The binder covers a mostly helical surface on an iron-containing alcohol dehydrogenase from Lactobacillales. A hydrophobic patch lies at the middle of this surface, with glutamates along one edge and histidines and tyrosines along another. The binder is a 63-residue minibinder with three helices.

Target sequence: MEHDYNGHFAHSFYYGVTVLPQGERHLHGEIVSYGVLIVLQLAKEYDELKEIRDFMISVGLPTSLEALEIESDEDLKTVLDKAFTLDHIQTSPFEINRQMVEDAIQEVEKLNQ

Starting binder: MTIEEKRRIVEAFLETLSPPTRGFAETVFDYTAEDADGPISEEEALEEAADFLLLMVERYRRR

A model of the two together, with the target as the first chain:
């Protein structure tokens, strides 16, 4: 695996989404894929983020919160509350806090216009 | 289709991807297969991960 940190928070994000009832309507890999975009933004890997996002679009993977049916502040809060209870944050190669993740998600969402 | 046939197709597909995109696909596979905390066995999780990547193979070929 070329980027160990790419997967750790992405996995936590997935667990957060499964708390939502609508989370069951999305494939495990689809949710993790969006989480990888968050991780790439956190890591400031912008060229890689663009390349991977373009690939995801080409194969129909979700690149927006709307595609995952996370359309309210309450839903996103629920996802992140769960994600930050998981020990996976401690295995990240760099320190990640909630504000950094919220900011990164906003930047990823800006790519959708 | 057997799990071995699925893996062969997935591996051939991964070799056609750029290094960043290949790394992404491998990451998604690993976390889909590793996350067997649900009611399924480790072997079922591996097959689910392979099936997901096969879906990407099919969609990529049609784009």
């Amino acid at each position: 695996m070329e980027h160990d940190y790419n997967g750790h928070f992405a996995h936590s994000f997935y667990y957060g989404v499964t708390v939502l009832p609508q989370g069951e309507r999305h494939l495990h890999g689809e949710i993790v894929s969006y989480g990888v975009l968050i991780v790439l933004q956190l890591a400031k890997e912008y060229d890689e983020l663009k390349e991977i996002r373009d690939f995801m679009i080409s194969v129909g993977l979700p690149t927006s919160l709307e595609a995952l049916e996370i359309e309210s502040d309450e839903d996103l809060k629920t996802v992140l509350d769960k994600a930050f209870t998981l020990d996976h944050i401690q295995t990240s190669p760099f320190e990640i806090n909630r504000q950094m993740v919220e900011d990164a998600i906003q930047e990823v969402e800006k790519l959708n216009q | 289709m057997t799990i071995e046939e699925k893996r062969r197709i997935v591996e051939a597909f991964l070799e056609t991807l750029s290094p960043p995109t290949r790394g992404f696909a491998e990451t998604v596979f690993d976390y889909t297969a590793e996350d067997a905390d649900g009611p399924i066995s480790e072997e079922e999780a591996l097959e689910e991960a392979a099936d997901f990547l096969l879906l990407m193979v099919e969609r990529y070929r049609r784009r």

All structures and binding outcomes here come from a prediction model, and none has been measured.

The binder's second helix lies across the site, placing F24 among target residues S33, V36, I52, F55, M56 and L61. Its third helix sets F52 against the target's L27, G29, E30 and L61. Each mutant is built from, and compared with, the parent sequence, meaning the best design so far. Mutations always refer to the binder.

## Mutant 1: F24W/Y31Q/R59K

F24W/Y31Q/R59K has a neutral influence on predicted binding to the target. The tryptophan keeps most of the phenylalanine's contacts, losing target M56 but hydrogen bonding to target S33. Binder Q31 trades a hydrogen bond to the target's H8 backbone for one to H11, while binder K59 loses arginine's bond to the target's V59 backbone. Gains and losses may cancel, and the parent stays.

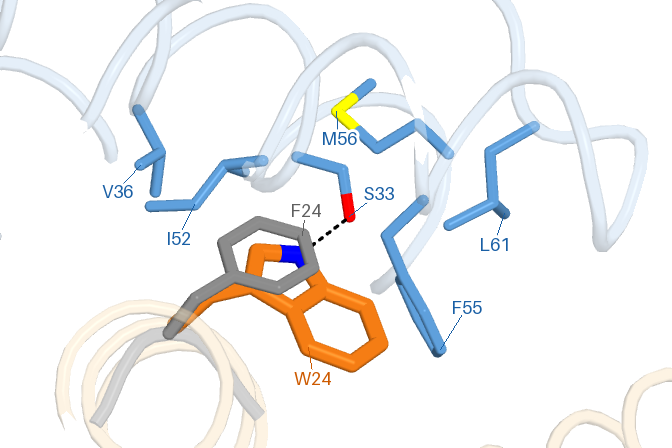
F24W near target S33, V36, I52, F55, M56 and L61, with the old side chain gray, the new one orange and target residues blue. The close-ups each come from a single predicted structure, whose polar contacts are dashed; the text goes by what most predictions agree on, which may be fewer bonds.

## Mutant 2: P19W/D35E/F52L

P19W/D35E/F52L, when placed in the parent sequence, shifts predicted binding unfavorably. The smaller leucine still reaches target L27 and G29, but no longer E30 or L61. The longer glutamate loses aspartate's hydrogen bond to target Y15, and the tryptophan only grazes target E51. Binder S18 and T21 also lose their bonds to that glutamate, so the cost could be spread widely.

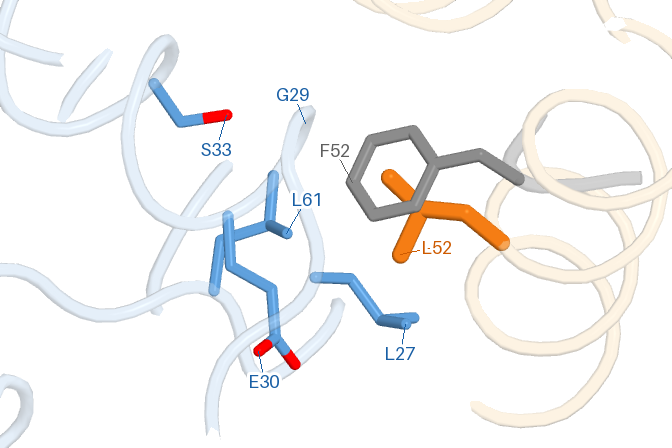
F52L beside target L27, G29, E30 and L61.

## Mutant 3: F24V/D37Q

The F24V/D37Q variant's predicted affinity for the target drops sharply. Valine retains only target V36 and I52 from the broad patch that phenylalanine covers. D37Q, in a binder loop, gives up just a faint contact with target Y15, which makes an underfilled hydrophobic patch the likelier cause.

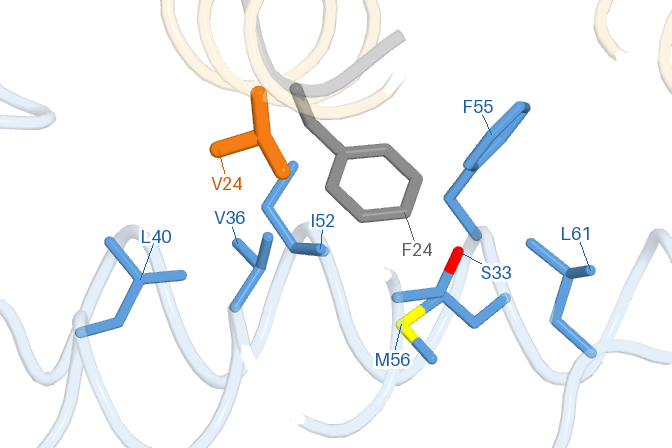
F24V among target S33, V36, I52, F55, M56 and L61.

## Mutant 4: F52V/R63F

With F52V/R63F in place, predicted binding falls steeply. Where phenylalanine spans the target surface from L27 to L61, the short valine scarcely reaches L27. The new phenylalanine at the binder's C-terminus rests against target S58, but that peripheral contact seems a poor substitute.

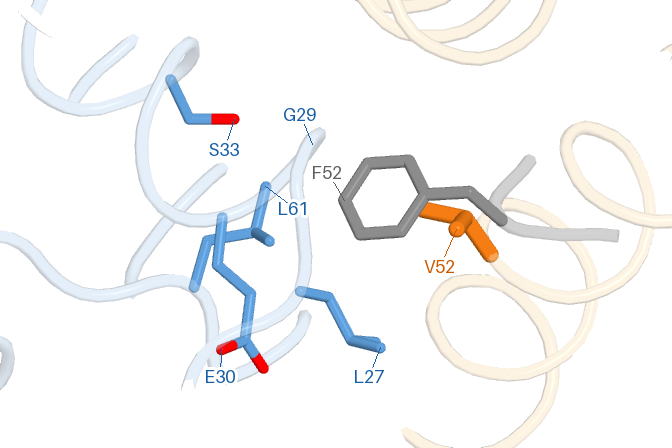
F52V near target L27, G29, E30 and L61.

## Mutant 5: F24V/V28I/M56A

The model suggests that F24V/V28I/M56A leaves affinity far lower than before. It finds no reliable placement for the binder, so there are no new contacts to read. The mutations shrink the ring in the hydrophobic patch, trim the methionine that meets target F55 and V59, and add bulk opposite target G29. Any of these could contribute.

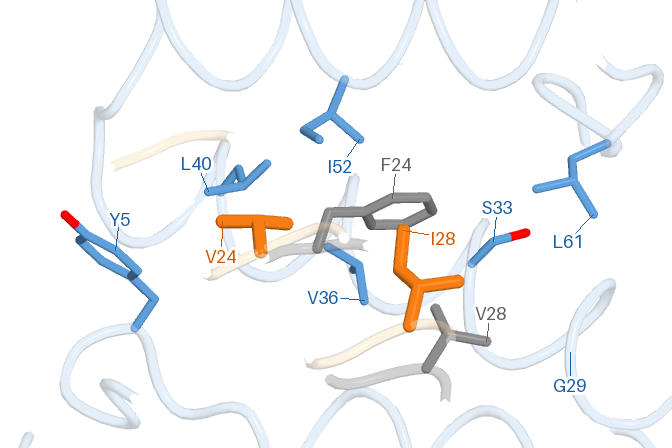
F24V and V28I with target G29, S33, V36, I52 and L61.

## Mutant 6: P19M/R59K

Under P19M/R59K, the predicted affinity of this binder moves far downward. Lysine again touches target V59 without arginine's backbone hydrogen bond, and methionine loses proline's marginal contact with target E2. These small changes do not explain the drop, especially as mutant 1 tolerates R59K. Proline may help shape the start of the binder's second helix.

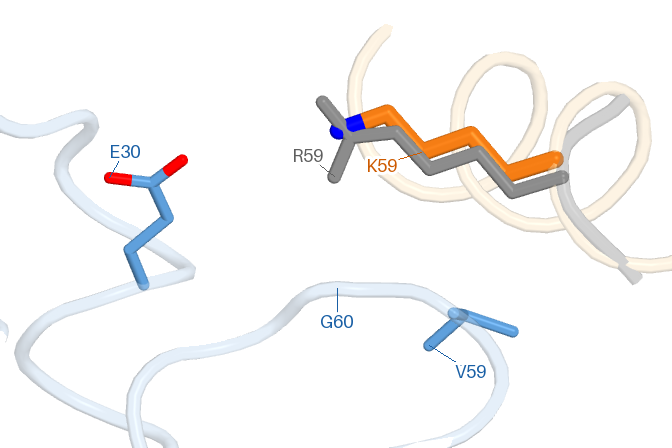
R59K beside target E30, V59 and G60.

## Mutant 7: T21I/T32V

T21I/T32V, within the binder's second helix, favors binding in the prediction. Isoleucine gives up threonine's hydrogen bond to target E51, but lies against that residue, keeps target F55 and adds target I52. Valine meets target H28 much as threonine does.

Each mutation replaces a hydroxyl-bearing side chain with a hydrocarbon, which may be easier to bury, though their separate effects are unknown. Both are carried forward in the new parent sequence.

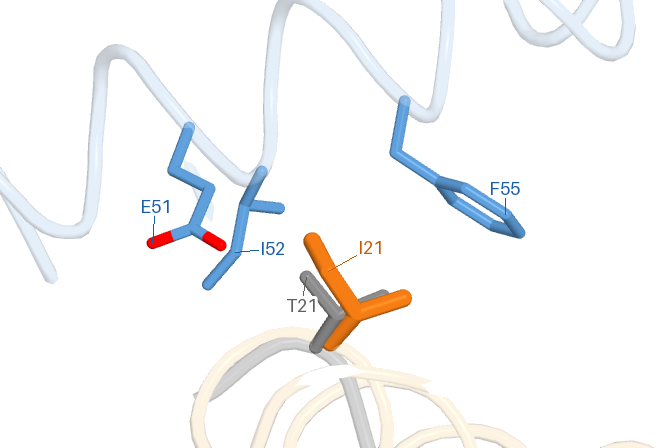
T21I against target E51, I52 and F55.

## Mutant 8: T27P/R63D

T27P/R63D, introduced into the parent sequence, shifts predicted binding strongly for the worse, and the model cannot settle on a bound arrangement. The original residues only brush the target, threonine at M1 and V36 and arginine at S58. Proline lacks the backbone NH that a helix needs, so it plausibly distorts the middle of the binder's second helix. The charge reversal at the C-terminus may also count.

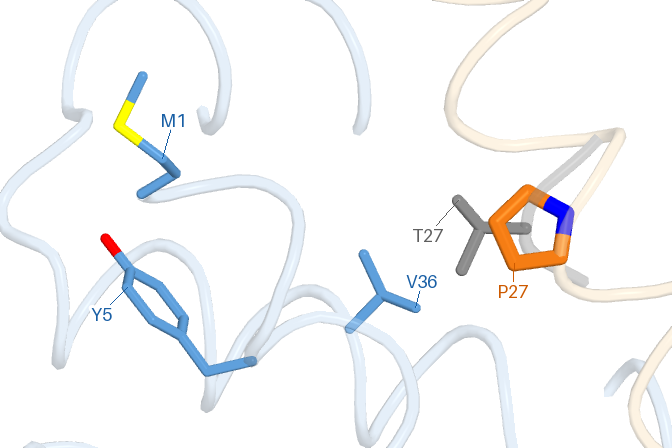
T27P near target M1, Y5 and V36.

## Mutant 9: G23Y/V28N/E48Q

The G23Y/V28N/E48Q variant's predicted affinity decreases greatly. Tyrosine gains hydrogen bonds to target N6 and the H3 backbone, while glutamine loses a faint contact with target H28. Asparagine replaces valine's close fit against target G29 with loose contacts around G29, V32 and S33. A polar amide without a partner is costly to bury, which may outweigh the tyrosine's gains.

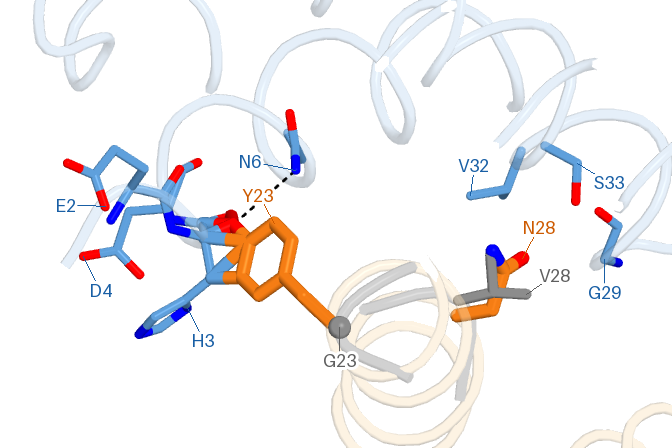
G23Y and V28N with target H3, N6, G29, V32 and S33.

## Mutant 10: I21F/L55F

With I21F/L55F in place, modelled binding falls a long way. The ring at binder position 21 keeps target E51 and F55 but loses I52. Nearby, binder S18 loses its hydrogen bond to target E51 and binder P20 loses its contacts, suggesting that the ring crowds this corner. The ring at binder position 55 only skims target E30 and L61.

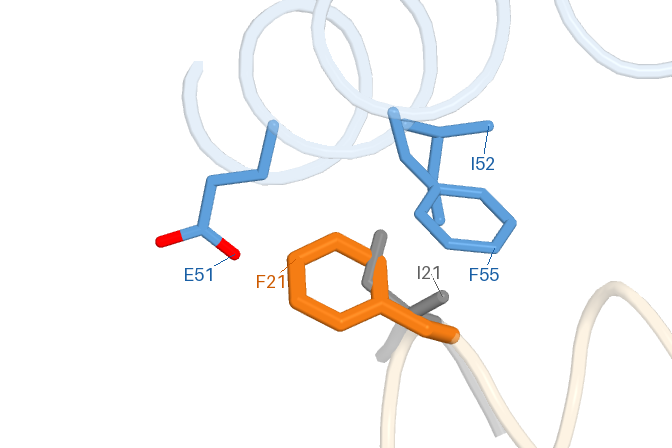
I21F beside target E51, I52 and F55.

## Mutant 11: F13W/P20T/Y60N

The model suggests that F13W/P20T/Y60N leaves affinity about where it was. Tryptophan, in the binder's first helix, meets target F55 as phenylalanine does. Threonine keeps proline's contacts with target E48 and E51, adds I52 and hydrogen bonds to E51. Asparagine largely loses tyrosine's hold on target F55 and V59, perhaps offsetting that gain. The parent is unchanged.

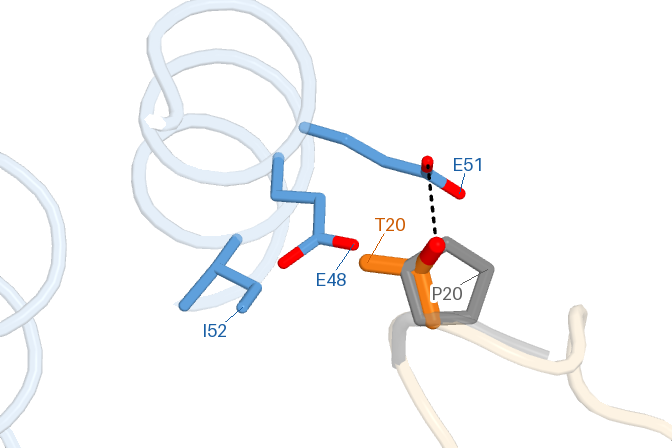
P20T beside target E48, E51 and I52.

## Mutant 12: F24Y/V28A/E48I

Under F24Y/V28A/E48I, predicted affinity moves steeply downward, and no dependable complex emerges. Tyrosine would push a hydroxyl into the largely hydrophobic patch, and alanine would cover less of target G29. Isoleucine replaces a glutamate that hardly meets target H28. The first two look more disruptive, but their effects cannot be separated.

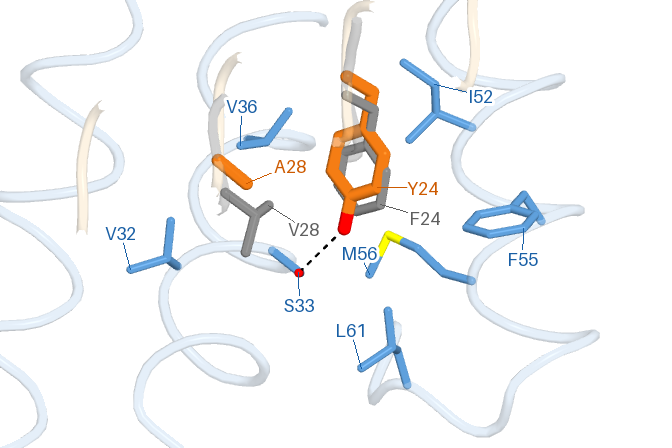
F24Y and V28A with target V32, S33, V36, I52, F55, M56 and L61.

## Mutant 13: P20Y/G23V/E48S

P20Y/G23V/E48S has a neutral influence on computed binding. Tyrosine lies against target E48 and E51 just as proline does, valine firms up a contact with target M1, and serine makes no lasting contact. These positions sit at the rim of the interface, where there appears to be room for varied side chains. None of the mutations is kept.

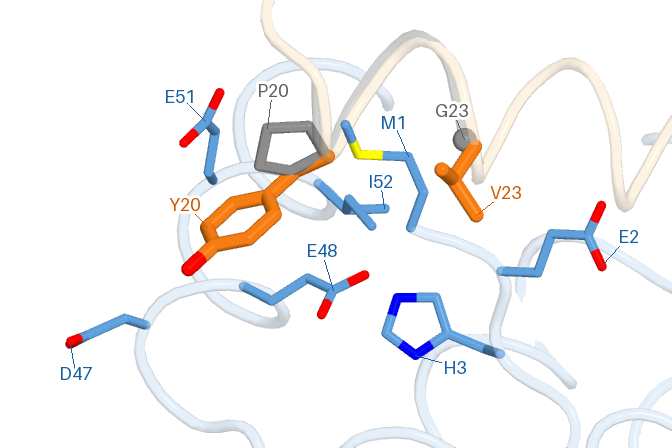
P20Y and G23V near target M1, E48 and E51.

## Mutant 14: E34D/F52M

E34D/F52M, when placed in the parent sequence, shifts predicted binding very unfavorably. Methionine reaches the same target residues as phenylalanine, L27, G29, E30 and L61, and aspartate grazes target H11 as glutamate does. The contacts therefore do not account for the result. A flexible chain may fit less well than a flat ring, or aspartate may weaken the binder's helix.

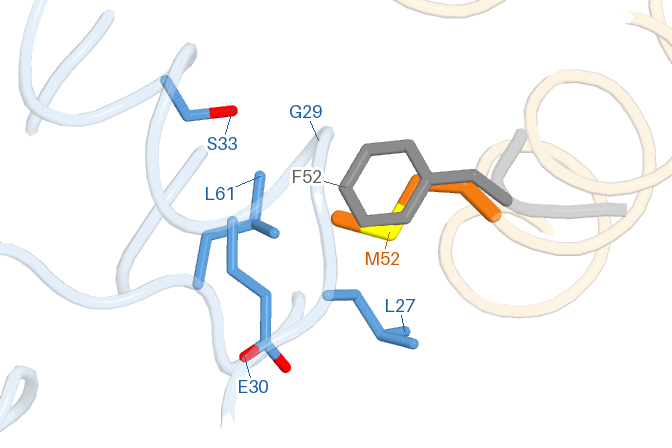
F52M against target L27, G29, E30 and L61.

## Mutant 15: V32T/E48S/R59A

The V32T/E48S/R59A variant's predicted affinity decreases. Threonine still meets target H28 but brings back the hydroxyl removed in mutant 7. Alanine still touches target V59 but cannot hydrogen bond to its backbone. Since mutant 13 tolerates E48S, the other two mutations are the likelier causes.

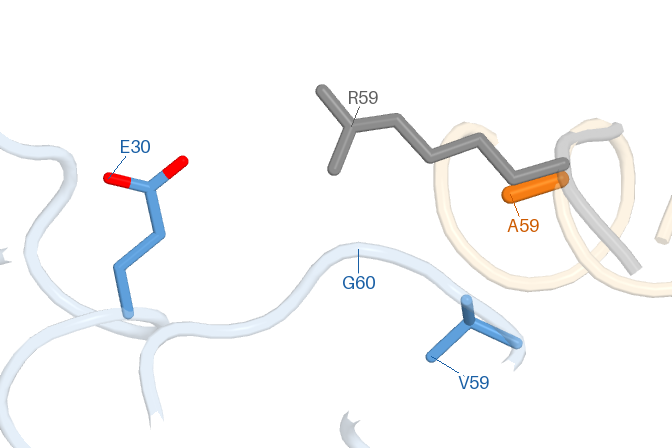
R59A near target E30, V59 and G60.

## Mutant 16: P20T/Y31I/M56V

With P20T/Y31I/M56V in place, predicted binding rises. Threonine adds target I52 to proline's contacts. Isoleucine keeps tyrosine's contacts with target G7, H11 and V32, while dropping its hydrogen bonds to the G7 and H8 backbone. Valine stays on target V59 and exchanges L61 for F55.

Elsewhere, binder V28 now reaches target V32, and binder D35 hydrogen bonds to target H28. The compact, branched side chains may let the binder sit more snugly, though no single one can be credited. All three pass into the new parent sequence.

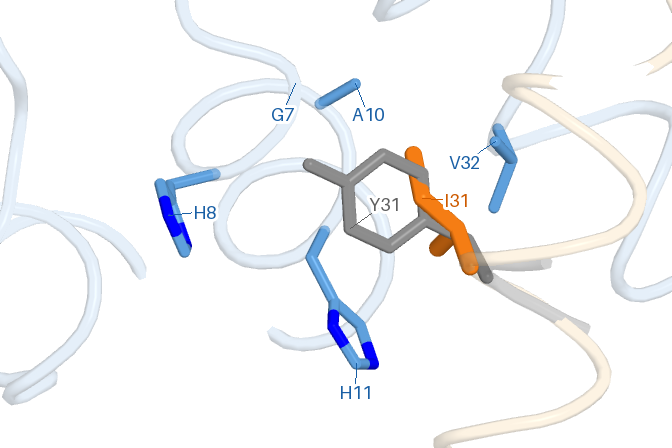
Y31I beside target G7, H8, H11 and V32.

## Mutant 17: V56L/Y60H/R63Q

The model suggests that V56L/Y60H/R63Q leaves affinity roughly level. Leucine keeps target V59 and trades F55 for L61, while histidine engages target F55 and V59 more weakly than tyrosine does. New hydrogen bonds, from the glutamine to the target's S58 backbone and from binder T20 to target E51, may compensate. The parent stays.

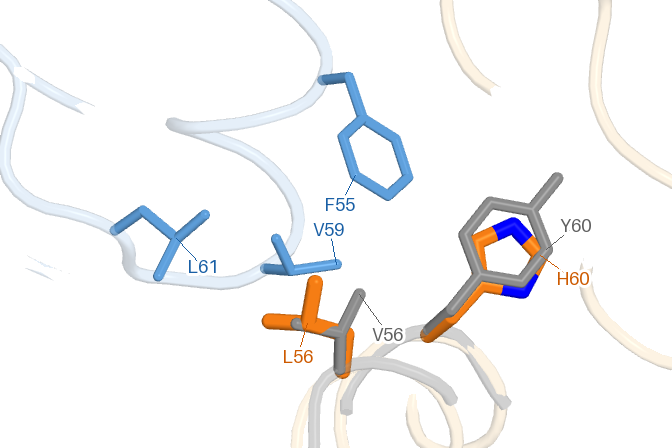
V56L and Y60H beside target F55, V59 and L61.

## Mutant 18: V56L/V57A/Y60H

Under V56L/V57A/Y60H, predicted affinity hardly moves. Leucine and histidine behave as in the previous mutant, and binder position 57 makes no stable target contact as either valine or alanine. The outcome is much the same without R63Q, so the glutamine's hydrogen bond seems to matter little. The parent again stays.

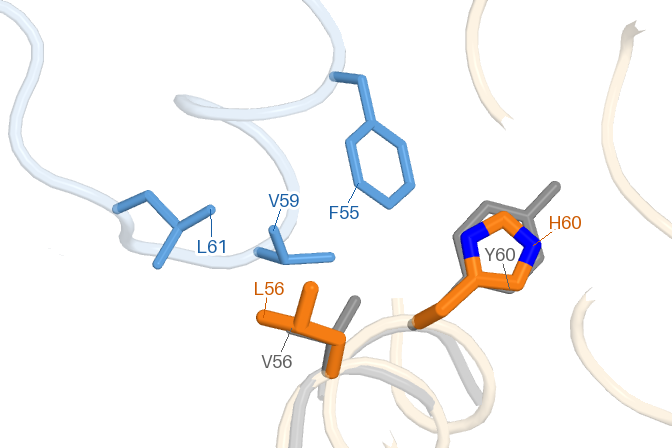
V56L and Y60H with target F55, V59 and L61.

## Mutant 19: F24L/F52D

F24L/F52D strongly disfavors binding in the prediction. Leucine holds target S33, V36 and I52 but falls short of F55, M56 and L61. Aspartate replaces the ring's broad contact with a hydrogen bond to the target's G29 backbone, and brings negative charge near target E30. Binder D35 also lets go of target H28. Losing both aromatic surfaces probably strips out much of the interface's core.

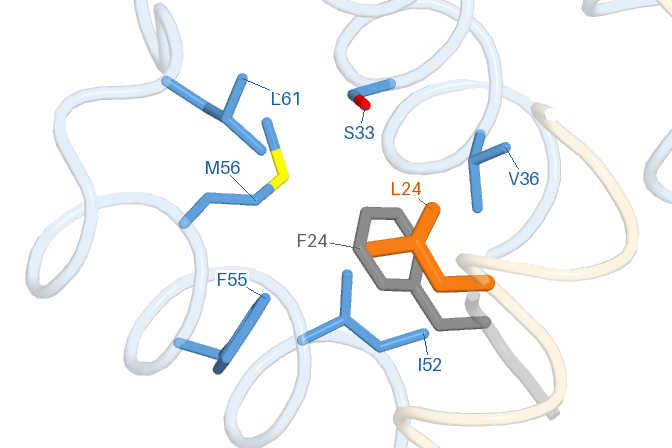
F24L among target S33, V36, I52, F55, M56 and L61.

## What this target wants from a binder

The best design overall is mutant 16, which carries P20T/T21I/Y31I/T32V/M56V relative to the start. It is predicted to bind better than the starting binder, and its interface is modelled with confidence.

Final binder: MTIEEKRRIVEAFLETLSPTIRGFAETVFDIVAEDADGPISEEEALEEAADFLLLVVERYRRR

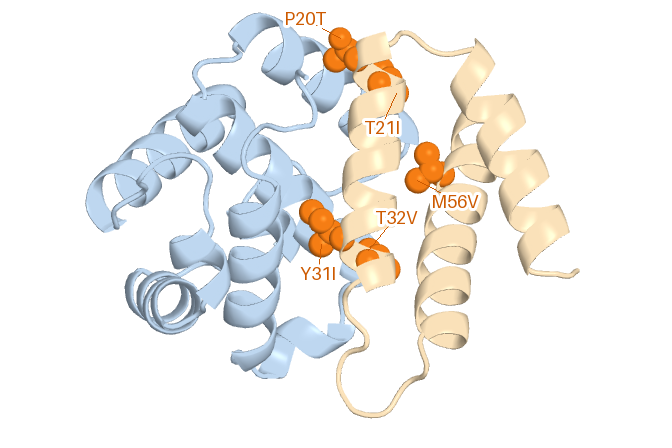
The final complex, with the target pale blue, the binder pale orange and side chains that differ from the start shown as orange spheres.

The predictions favor phenylalanine at binder positions 24 and 52, the first filling the patch around target V36, I52 and F55, the second lying across target L27, G29, E30 and L61. Tryptophan is tolerated at binder position 24, but every other replacement of either ring appears in a mutant with weaker predicted binding, always alongside other mutations.

Around these rings, the predictions favor compact hydrophobic side chains on the binder: isoleucine at 21 and 31, valine at 28 and 32, and valine or leucine at 56. Polar contacts line the edges, with binder S18 bonding to target E51, binder D35 to target Y15 and H28, binder D37 to target Y14, and binder R59 to the target's V59 backbone. Binder positions 20 and 60 accept more variety.

The changes to avoid, as far as these predictions go, are shrinking either central ring, enlarging binder I21 to an aromatic, putting polar groups at binder positions 28 or 52, and placing proline in the middle of the second helix. Replacing binder P19 also looks risky. Extra hydrogen bonds at the rim do not reliably help, and both predicted improvements give up hydrogen bonds to the target while extending contact with its hydrophobic surface.